Engineer: The target is a 3H domain-containing protein from the Terrabacteria group: MHRSTVAVRHGTDNETIADELNLIVDLGATVLDVTVEHPLYGELTAKLQVSSRAEVAQFVHKMQELQAEPLSVLTDGYHLHTIEAPTNEVMGAVRDALRQAGYLAE

The starting binder is a nanobody: QVQLQESGGGSVQAGGSLKLSCAASGRTDSFIGTGWFRQAPGQDREFVATILFLDITGYADSVKGRFTISRDNAKNTGYLQMNSLKPEDTAVYYCAAIRYGRSPPGLEADYWGQGTQVTVSS

Co-folded model of the target and the binder:
């Protein structure tokens, strides 16, 4: 298993959040967490551990039930993910998919 | 009304451990988490750790790897496990409710407890 951190930026609406996460899990990778940098509280990290569309849907539904804003609202859409993939080829495909969707923060 | 009460402070030798508790009572529907802060004499109050909804956590750099924040929702109680304590950790520790503020990056601490003293001797 290979782990890498990717930086992304996109809108904070639930549809865009689900689209980003589904791009990653559809390629066979797992999103382990989301992290934002807060000027007062430092790195704020949520554990996700999502590896399927069903788990992505559960996460988005939970946010909606709690009326929770995603962490990236605090940072104008910027956030980090730790991604776990079975091979470097899958990791590269994930980065390419995020880039093509316009989500990769380079 | 939210009321917070800290407990678990005390004295310990360097390298030791303490576990602080923050019991919440009253209406908790207006805040998204809890945080721990500390203040040594002559110093500003500084952030230590926070735990928010969805188990989002954050730690000050000075305590990362040594302190762990957690909560028990059934008891409306948060905890701060402090390991590998150093004399520099000596302070009054406060818990507070965290809520969204009016403007980005809008996370505000409110409803402060009275504090619990932690003293770490060499």
């Amino acid at each position: 298993m290979h782990r890498s951190t990717v930086a992304v930026r996109h809108g904070t609406d639930n549809e865009t959040i689900a689209d980003e996460l589904n791009l990653i899990v559809d390629l066979g990778a797992t999103v382990l967490d989301v992290t934002v940098e807060h000027p007062l509280y430092g790195e704020l990290t949520a554990k996700l551990q999502v590896s399927s569309r069903a788990e992505v849907a559960q996460f988005v539904h939970k946010m909606q039930e709690l009326q929770a804003e995603p962490l990236s609202v605090l940072t104008d859409g910027y956030h980090l993910h730790t991604i776990e993939a079975p091979t470097n080829e899958v990791m590269g495909a994930v980065r390419d998919a995020l880039r093509q969707a316009g989500y990769l923060a380079e | 009304q939210v009321q917070l009460q800290e407990s678990g402070g005390g004295s310990v030798q360097a390298g030791g451990s303490l576990k602080l508790s923050c019991a919440a009572s009253g209406r908790t529907d207006s805040f998204i988490g809890t945080g721990w802060f500390r203040q040594a004499p002559g110093q500003d109050r500084e952030f230590v750790a926070t735990i928010l909804f969805l188990d989002i956590t954050g730690y000050a750099d000075s305590v990362k790897g040594r302190f762990t924040i957690s909560r028990d929702n059934a008891k409306n109680t948060g905890y701060l496990q402090m390991n590998s304590l150093k004399p520099e950790d000596t302070a009054v520790y406060y818990c507070a409710a965290i809520r969204y503020g009016r403007s980005p990056p809008g996370l505000e601490a409110d409803y402060w407890g009275q504090g619990t003293q932690v003293t770490v001797s060499s």

Where do they meet?

Analyst: At a site built from the target's strands around Leu44 and Thr45, loops carrying Tyr41 and Glu69, and helical residues including Leu71 and Leu74. The nanobody's CDR2 lies against Leu44, Ala46 and Leu71 and pairs its backbone with Thr45. CDR3 reaches His38, Tyr41, Glu69 and Leu74, while the framework touches Tyr41 and Glu43. Numbering is sequential along each chain, with no antibody scheme. Every complex here is a computed model, and every binding outcome a prediction. Each design is compared with the parent, the best so far, and its swaps carry forward only if it ranks higher.

Engineer: What happens with Y59L in CDR2 and L107R in CDR3?

Analyst: The predicted effect is negative, and the model finds no reliable pose. The binder's Tyr59 only grazes the target, but its Leu107 nestles against the target's His38, Tyr41 and Leu74. A charged arginine plausibly suits that largely nonpolar patch poorly, though the swaps can't be judged separately.

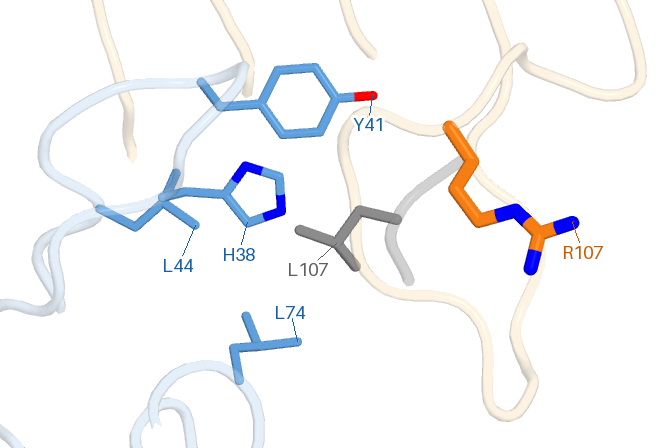
L107R laid onto the parent's pose near His38, Tyr41, Leu44 and Leu74, with the old side chain gray, the new one orange and target residues blue. In every panel, a dashed line is a polar contact in that particular model; the discussion ignores those that don't recur across predictions.

Engineer: And F53W in CDR2 with Y100W in CDR3?

Analyst: This design ranks higher and becomes the parent. Where Phe53 rested on the target's Ala68, Trp53 lies against Leu71 and hydrogen-bonds to the Glu69 backbone. Trp100 keeps the tyrosine's contact with Glu69 and adds Val73 and Leu74. Tryptophan offers a broader ring system and, unlike phenylalanine, a hydrogen-bond donor, so either swap could contribute.

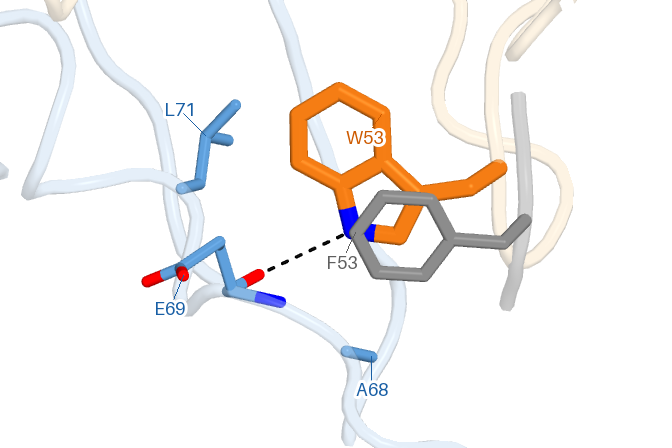
F53W beside the target's Ala68, Glu69 and Leu71.

Engineer: What about T50F in CDR2?

Analyst: It is predicted to weaken binding sharply. The binder's Thr50 just brushes the target's Tyr41 and Leu44, and with phenylalanine no dependable pose emerges. The ring may be too bulky for this parent's arrangement.

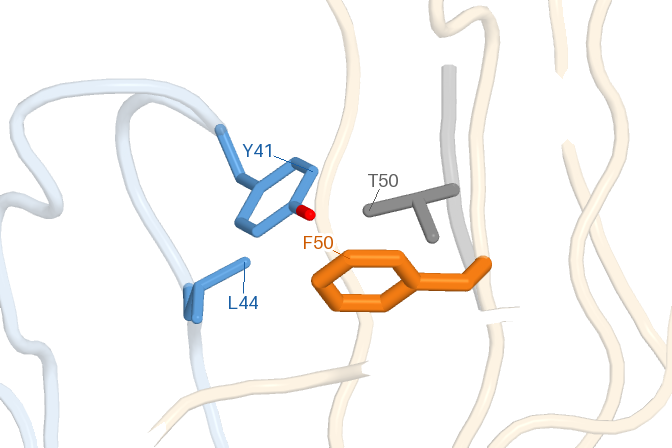
T50F with the target's Tyr41 and Leu44.

Engineer: How does A109P in CDR3 fare?

Analyst: It is more likely to bind, by the model, so Pro109 stays. Alanine skims the target's Tyr41, and proline skims Leu40 as well. The binder's Leu54 gains Ala68 while its Phe37 loses Tyr41. These contacts explain little; proline may help by stiffening the loop.

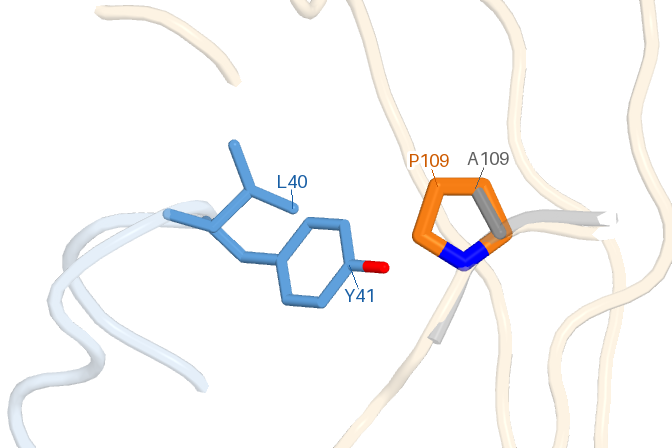
A109P near the target's Leu40 and Tyr41.

Engineer: Suppose CDR2 takes D55S and I56L.

Analyst: That design ranks lower. Ser55, like the aspartate, stays at the fringe near the target's Thr45. Leu56 keeps isoleucine's contacts with Leu44, Ala46 and Leu71 and adds Thr45. However, the binder's Trp53 shifts from Leu71 to Ala68, and its Lys64 loses a salt bridge to Glu43. The cost may be indirect, and neither swap is isolated.

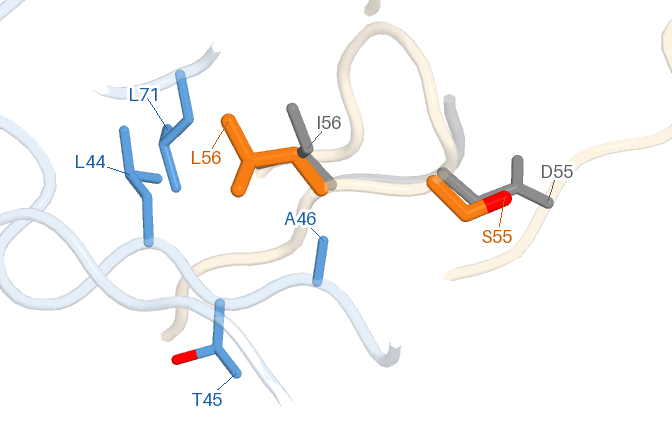
I56L and D55S with the target's Leu44, Thr45, Ala46 and Leu71.

Engineer: What does G101S in CDR3 do?

Analyst: It is predicted to boost binding and joins the parent. Neither residue touches the target steadily, but the neighboring Arg102 gains a salt bridge to the target's Glu69. The binder's Leu54 picks up Leu66, Trp53 trades Leu71 and its hydrogen bond for Ala68, and Leu107 leaves His38. Serine, being less flexible than glycine, may favor a loop shape that presents the arginine.

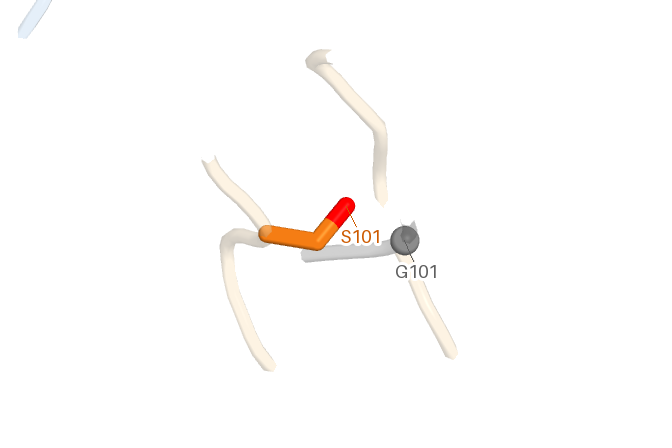
G101S, with no target residue near enough to draw.

Engineer: And G58S in CDR2?

Analyst: The predicted effect is strongly negative, with no trustworthy pose. The binder's Gly58 makes glancing contact with the target's Tyr41, Glu43 and Leu44. There may be no room for a side chain, or the backbone may need a shape that glycine adopts most easily.

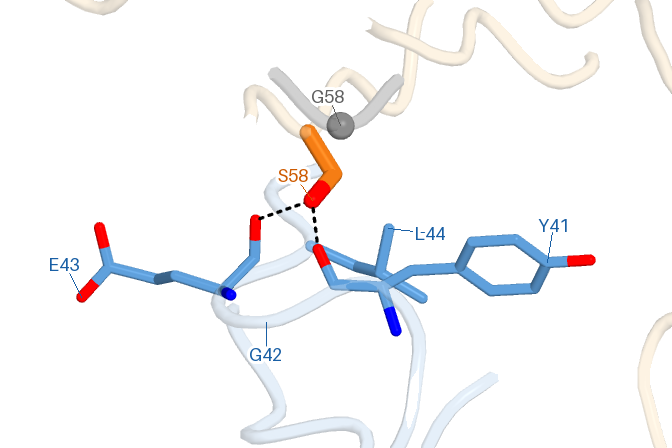
G58S beside the target's Tyr41, Gly42, Glu43 and Leu44.

Engineer: What comes of P105L in CDR3?

Analyst: It is predicted to diminish binding. Pro105 rests on the target's Val73, whereas leucine lies against His38 and Pro39, with a backbone hydrogen bond to His38. The binder's Trp53 regains its earlier contacts, but Arg102 loses its salt bridge. Proline's ring probably helps hold the loop toward Val73.

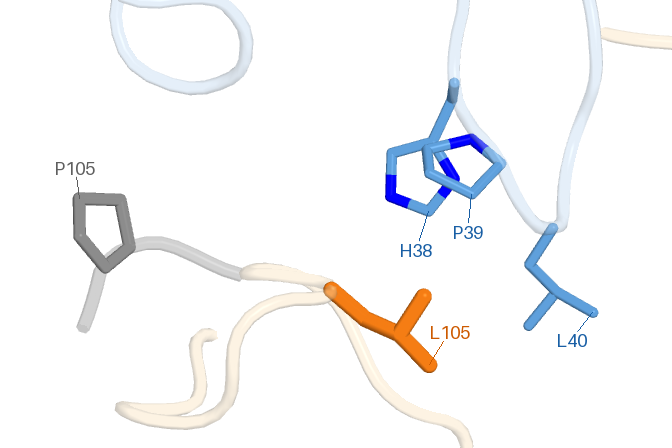
P105L near the target's His38, Pro39 and Leu40, with the old binder laid onto the new pose.

Engineer: How about I56R in CDR2?

Analyst: That is far less likely to bind, by the model, which cannot place it with confidence. The binder's Ile56 sits among the target's Leu44, Thr45, Ala46 and Leu71. Burying a charge in such a hydrophobic pocket is probably costly.

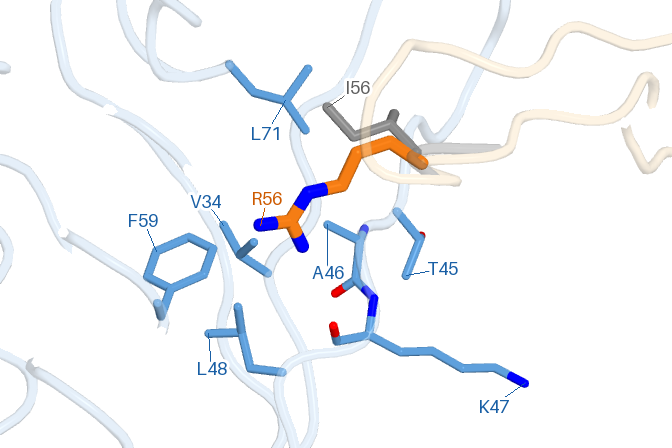
I56R laid onto the parent's pose, near the target's Val34, Thr45, Ala46, Lys47 and Leu71.

Engineer: And I56W together with T57Y?

Analyst: The pair is predicted to strengthen binding, and both carry forward. Trp56 keeps isoleucine's partners and extends to the target's Val34, Thr35 and Val36, apparently filling the pocket better. Tyr57 retains the backbone pairing with Thr45 and adds side-chain contact there. The binder's Trp53 and Trp100 gain hydrogen bonds to Glu69, though Leu54 loses Leu66 and Lys64 its salt bridge. This design alone can't divide the credit.

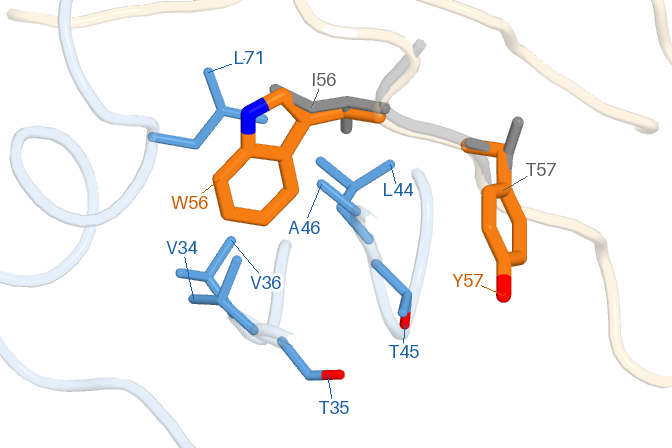
I56W and T57Y with the target's Val34, Thr35, Val36, Leu44, Thr45, Ala46 and Leu71.

Engineer: What if CDR3 takes P105Q and L107I?

Analyst: The design ranks lower. Gln105 gives up proline's contacts with the target's Val73 and Leu74 for His38 and Leu40. Ile107 still touches Tyr41 and Leu74 and adds His38, but lacks leucine's backbone hydrogen bond to Tyr41. Trp100 also loses its bond to Glu69. Either swap could be unsettling the loop.

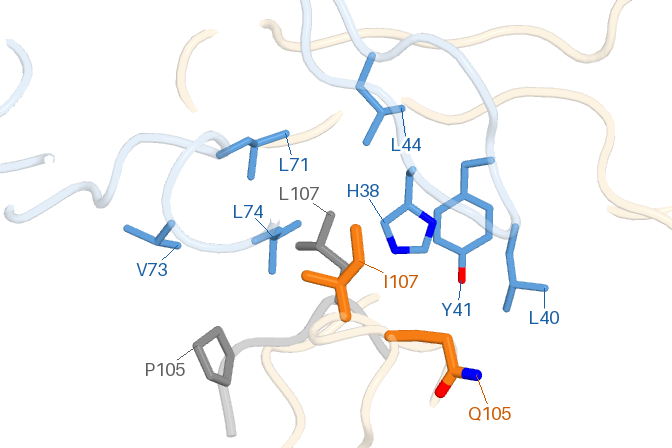
L107I and P105Q with the target's His38, Leu40, Tyr41, Val73 and Leu74.

Engineer: What does Y57G do in CDR2?

Analyst: It is predicted to weaken binding greatly. The backbone pairing with the target's Thr45 survives, but the side-chain contact goes, as does Trp53's hydrogen bond to Glu69. Glycine favors strand structure poorly, so it may loosen this stretch of the binder.

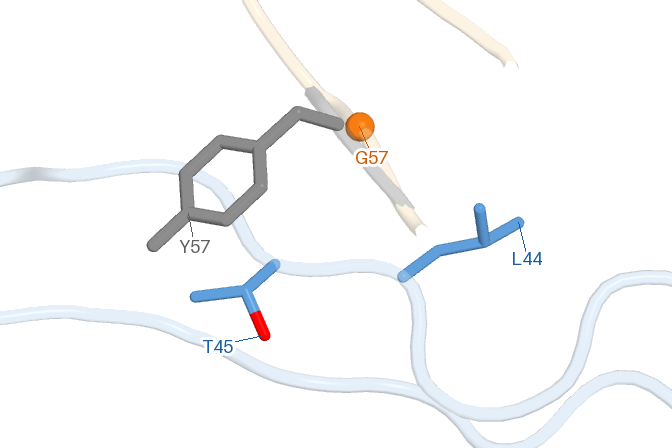
Y57G beside the target's Leu44 and Thr45.

Engineer: And L52F with Y57R, both in CDR2?

Analyst: Their predicted effect is heavily negative. Leu52 only brushes the target's Leu44 and Leu71, while phenylalanine presses on Tyr41 and Leu44. Arg57 keeps just the backbone pairing with Thr45, and Trp100 loses its hydrogen bond to Glu69. Crowding at 52 or charge at 57 could be responsible.

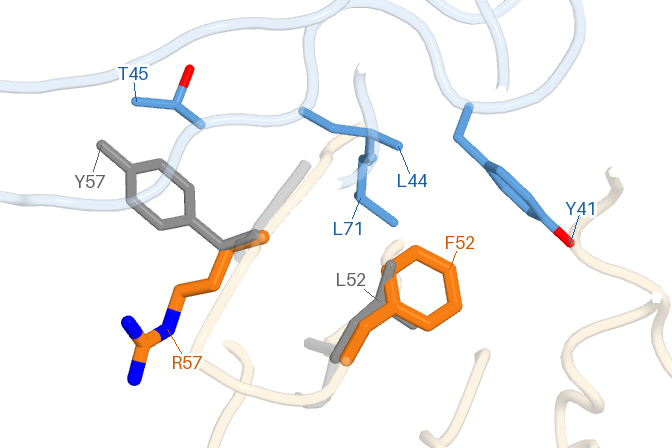
Y57R and L52F with the target's Tyr41, Leu44, Thr45 and Leu71.

Engineer: What about Y57T, restoring the original residue?

Analyst: It ranks level with the parent, so Tyr57 stays. Threonine keeps the backbone pairing with the target's Thr45 without tyrosine's side-chain contact, while the binder's Leu52 and Leu54 gain Leu44 and Leu66. The ring appears dispensable, which points to Trp56 as the source of the earlier pair's gain.

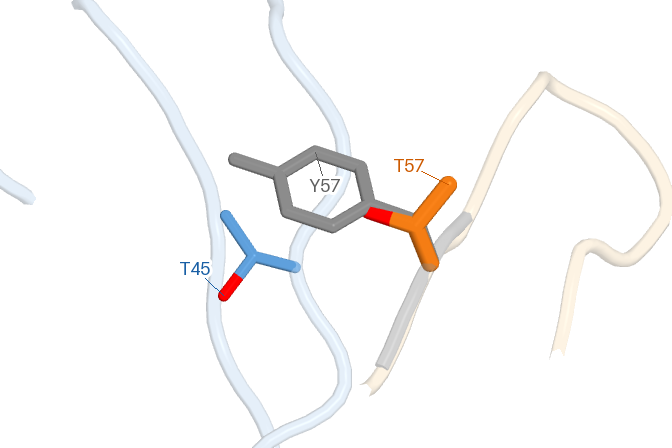
Y57T beside the target's Thr45.

Engineer: And Y57F?

Analyst: The predicted effect is neutral, and the parent stands. Phenylalanine reproduces both of tyrosine's interactions with the target's Thr45, so the hydroxyl seems unnecessary. Threonine, tyrosine and phenylalanine all favor strands, which may be what this position needs.

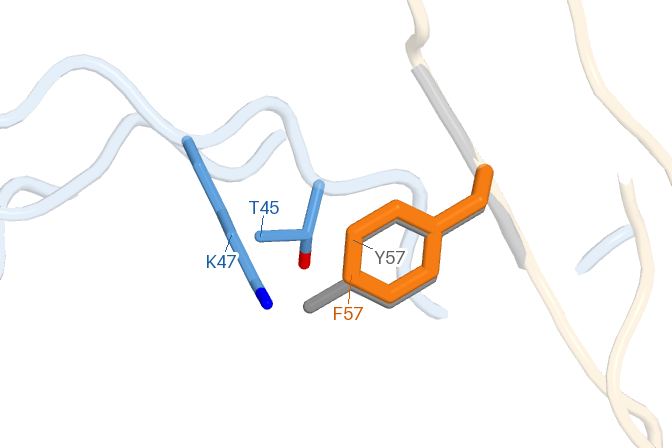
Y57F near the target's Thr45 and Lys47.

Engineer: How does W56I in CDR2 fare with P105G in CDR3?

Analyst: That design is much less likely to bind, by the model. Ile56 retains the target's Leu44, Ala46 and Leu71 but loses Val34, Thr35, Val36 and Thr45. Gly105 exchanges Val73 and Leu74 for a backbone hydrogen bond to His38. Both swaps give up hydrophobic contact, and their shares of the loss are unknown.

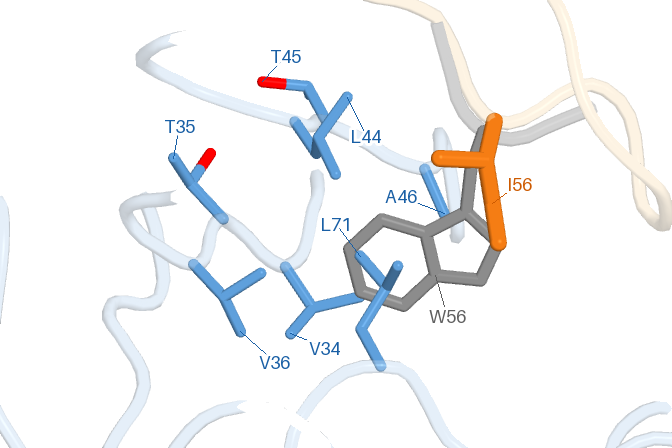
W56I with the target's Val34, Thr35, Val36, Leu44, Thr45, Ala46 and Leu71.

Engineer: And W56D with Y57T?

Analyst: It ranks far lower, with no convincing pose. Since Y57T alone is neutral, the aspartate is the likely cause. It replaces the ring spanning the target's Val34, Leu44 and Leu71 with a short, charged group that favors water.

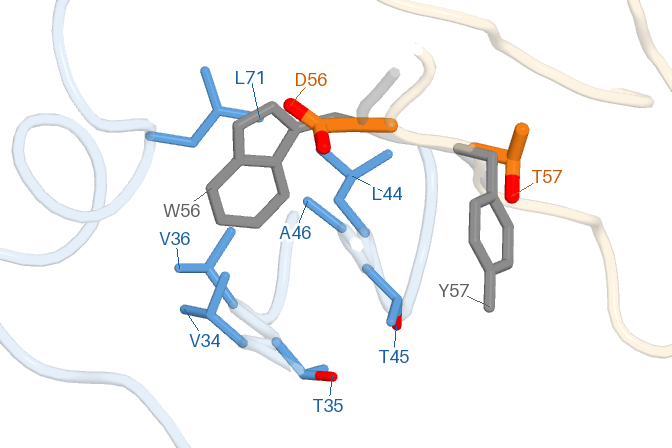
W56D and Y57T laid onto the parent's pose, near the target's Val34, Val36, Leu44, Thr45 and Leu71.

Engineer: What does T50F do in this parent?

Analyst: Predicted binding is about unchanged, so Thr50 remains. Both residues lie against the target's Tyr41. The binder's Phe37 shifts from Leu40 to Tyr41, and Leu107 loses its backbone hydrogen bond. The same swap ranks far lower in the earlier parent, so tolerance evidently depends on the surrounding residues, though the contacts don't show how.

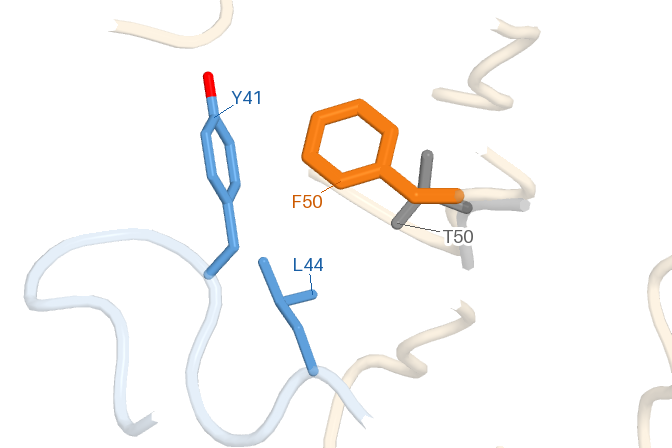
T50F in this parent, with the target's Tyr41 and Leu44.

Engineer: And L54G in CDR2?

Analyst: It is predicted to diminish binding. Leu54 covers the target's Lys62, Met63 and Ala68, whereas glycine merely grazes Ala46. The binder's Trp53 gains Leu66 but loses Glu69, and Trp56 loses Thr35. Leucine probably supplies nonpolar contact while also steadying its neighbors.

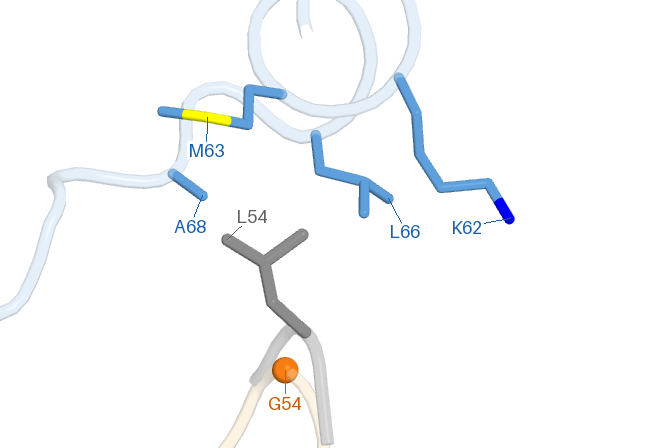
L54G with the target's Lys62, Met63, Leu66 and Ala68.

Engineer: Which design comes out best overall?

Analyst: The one carrying F53W, I56W, T57Y, Y100W, G101S and A109P. It ranks far higher than the start, with a confidently predicted interface: QVQLQESGGGSVQAGGSLKLSCAASGRTDSFIGTGWFRQAPGQDREFVATILWLDWYGYADSVKGRFTISRDNAKNTGYLQMNSLKPEDTAVYYCAAIRWSRSPPGLEPDYWGQGTQVTVSS

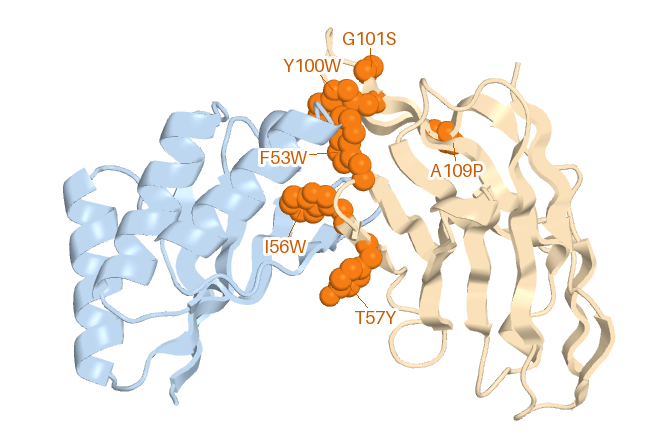
The whole final complex, with the target pale blue, the binder pale orange and side chains that differ from the start as orange spheres.

Engineer: So what does this target want from a binder?

Analyst: In CDR2, the predictions favor tryptophan at 56, filling the hydrophobic pocket between the target's Val34, Leu44 and Leu71. Beside it they favor leucine at 54, glycine at 58, and a strand-forming residue at 57 pairing with Thr45.

Around the target's Glu69, they favor tryptophans at 53 and 100, supported only as a pair, and the salt bridge from Arg102. In CDR3, Pro105 and Leu107 cover the target's Val73, Leu74 and Tyr41, while Ser101 and Pro109 seem to help by shaping the loop. Framework Phe37 and Phe47 rest on the target's Leu40 and Tyr41.

The predictions disfavor charge at 56, glycine at 54 or 57, serine at 58 and replacing Pro105. Arginine at 57 or 107 is suspect, though each appears only alongside another swap, and phenylalanine at 50 is neutral at best.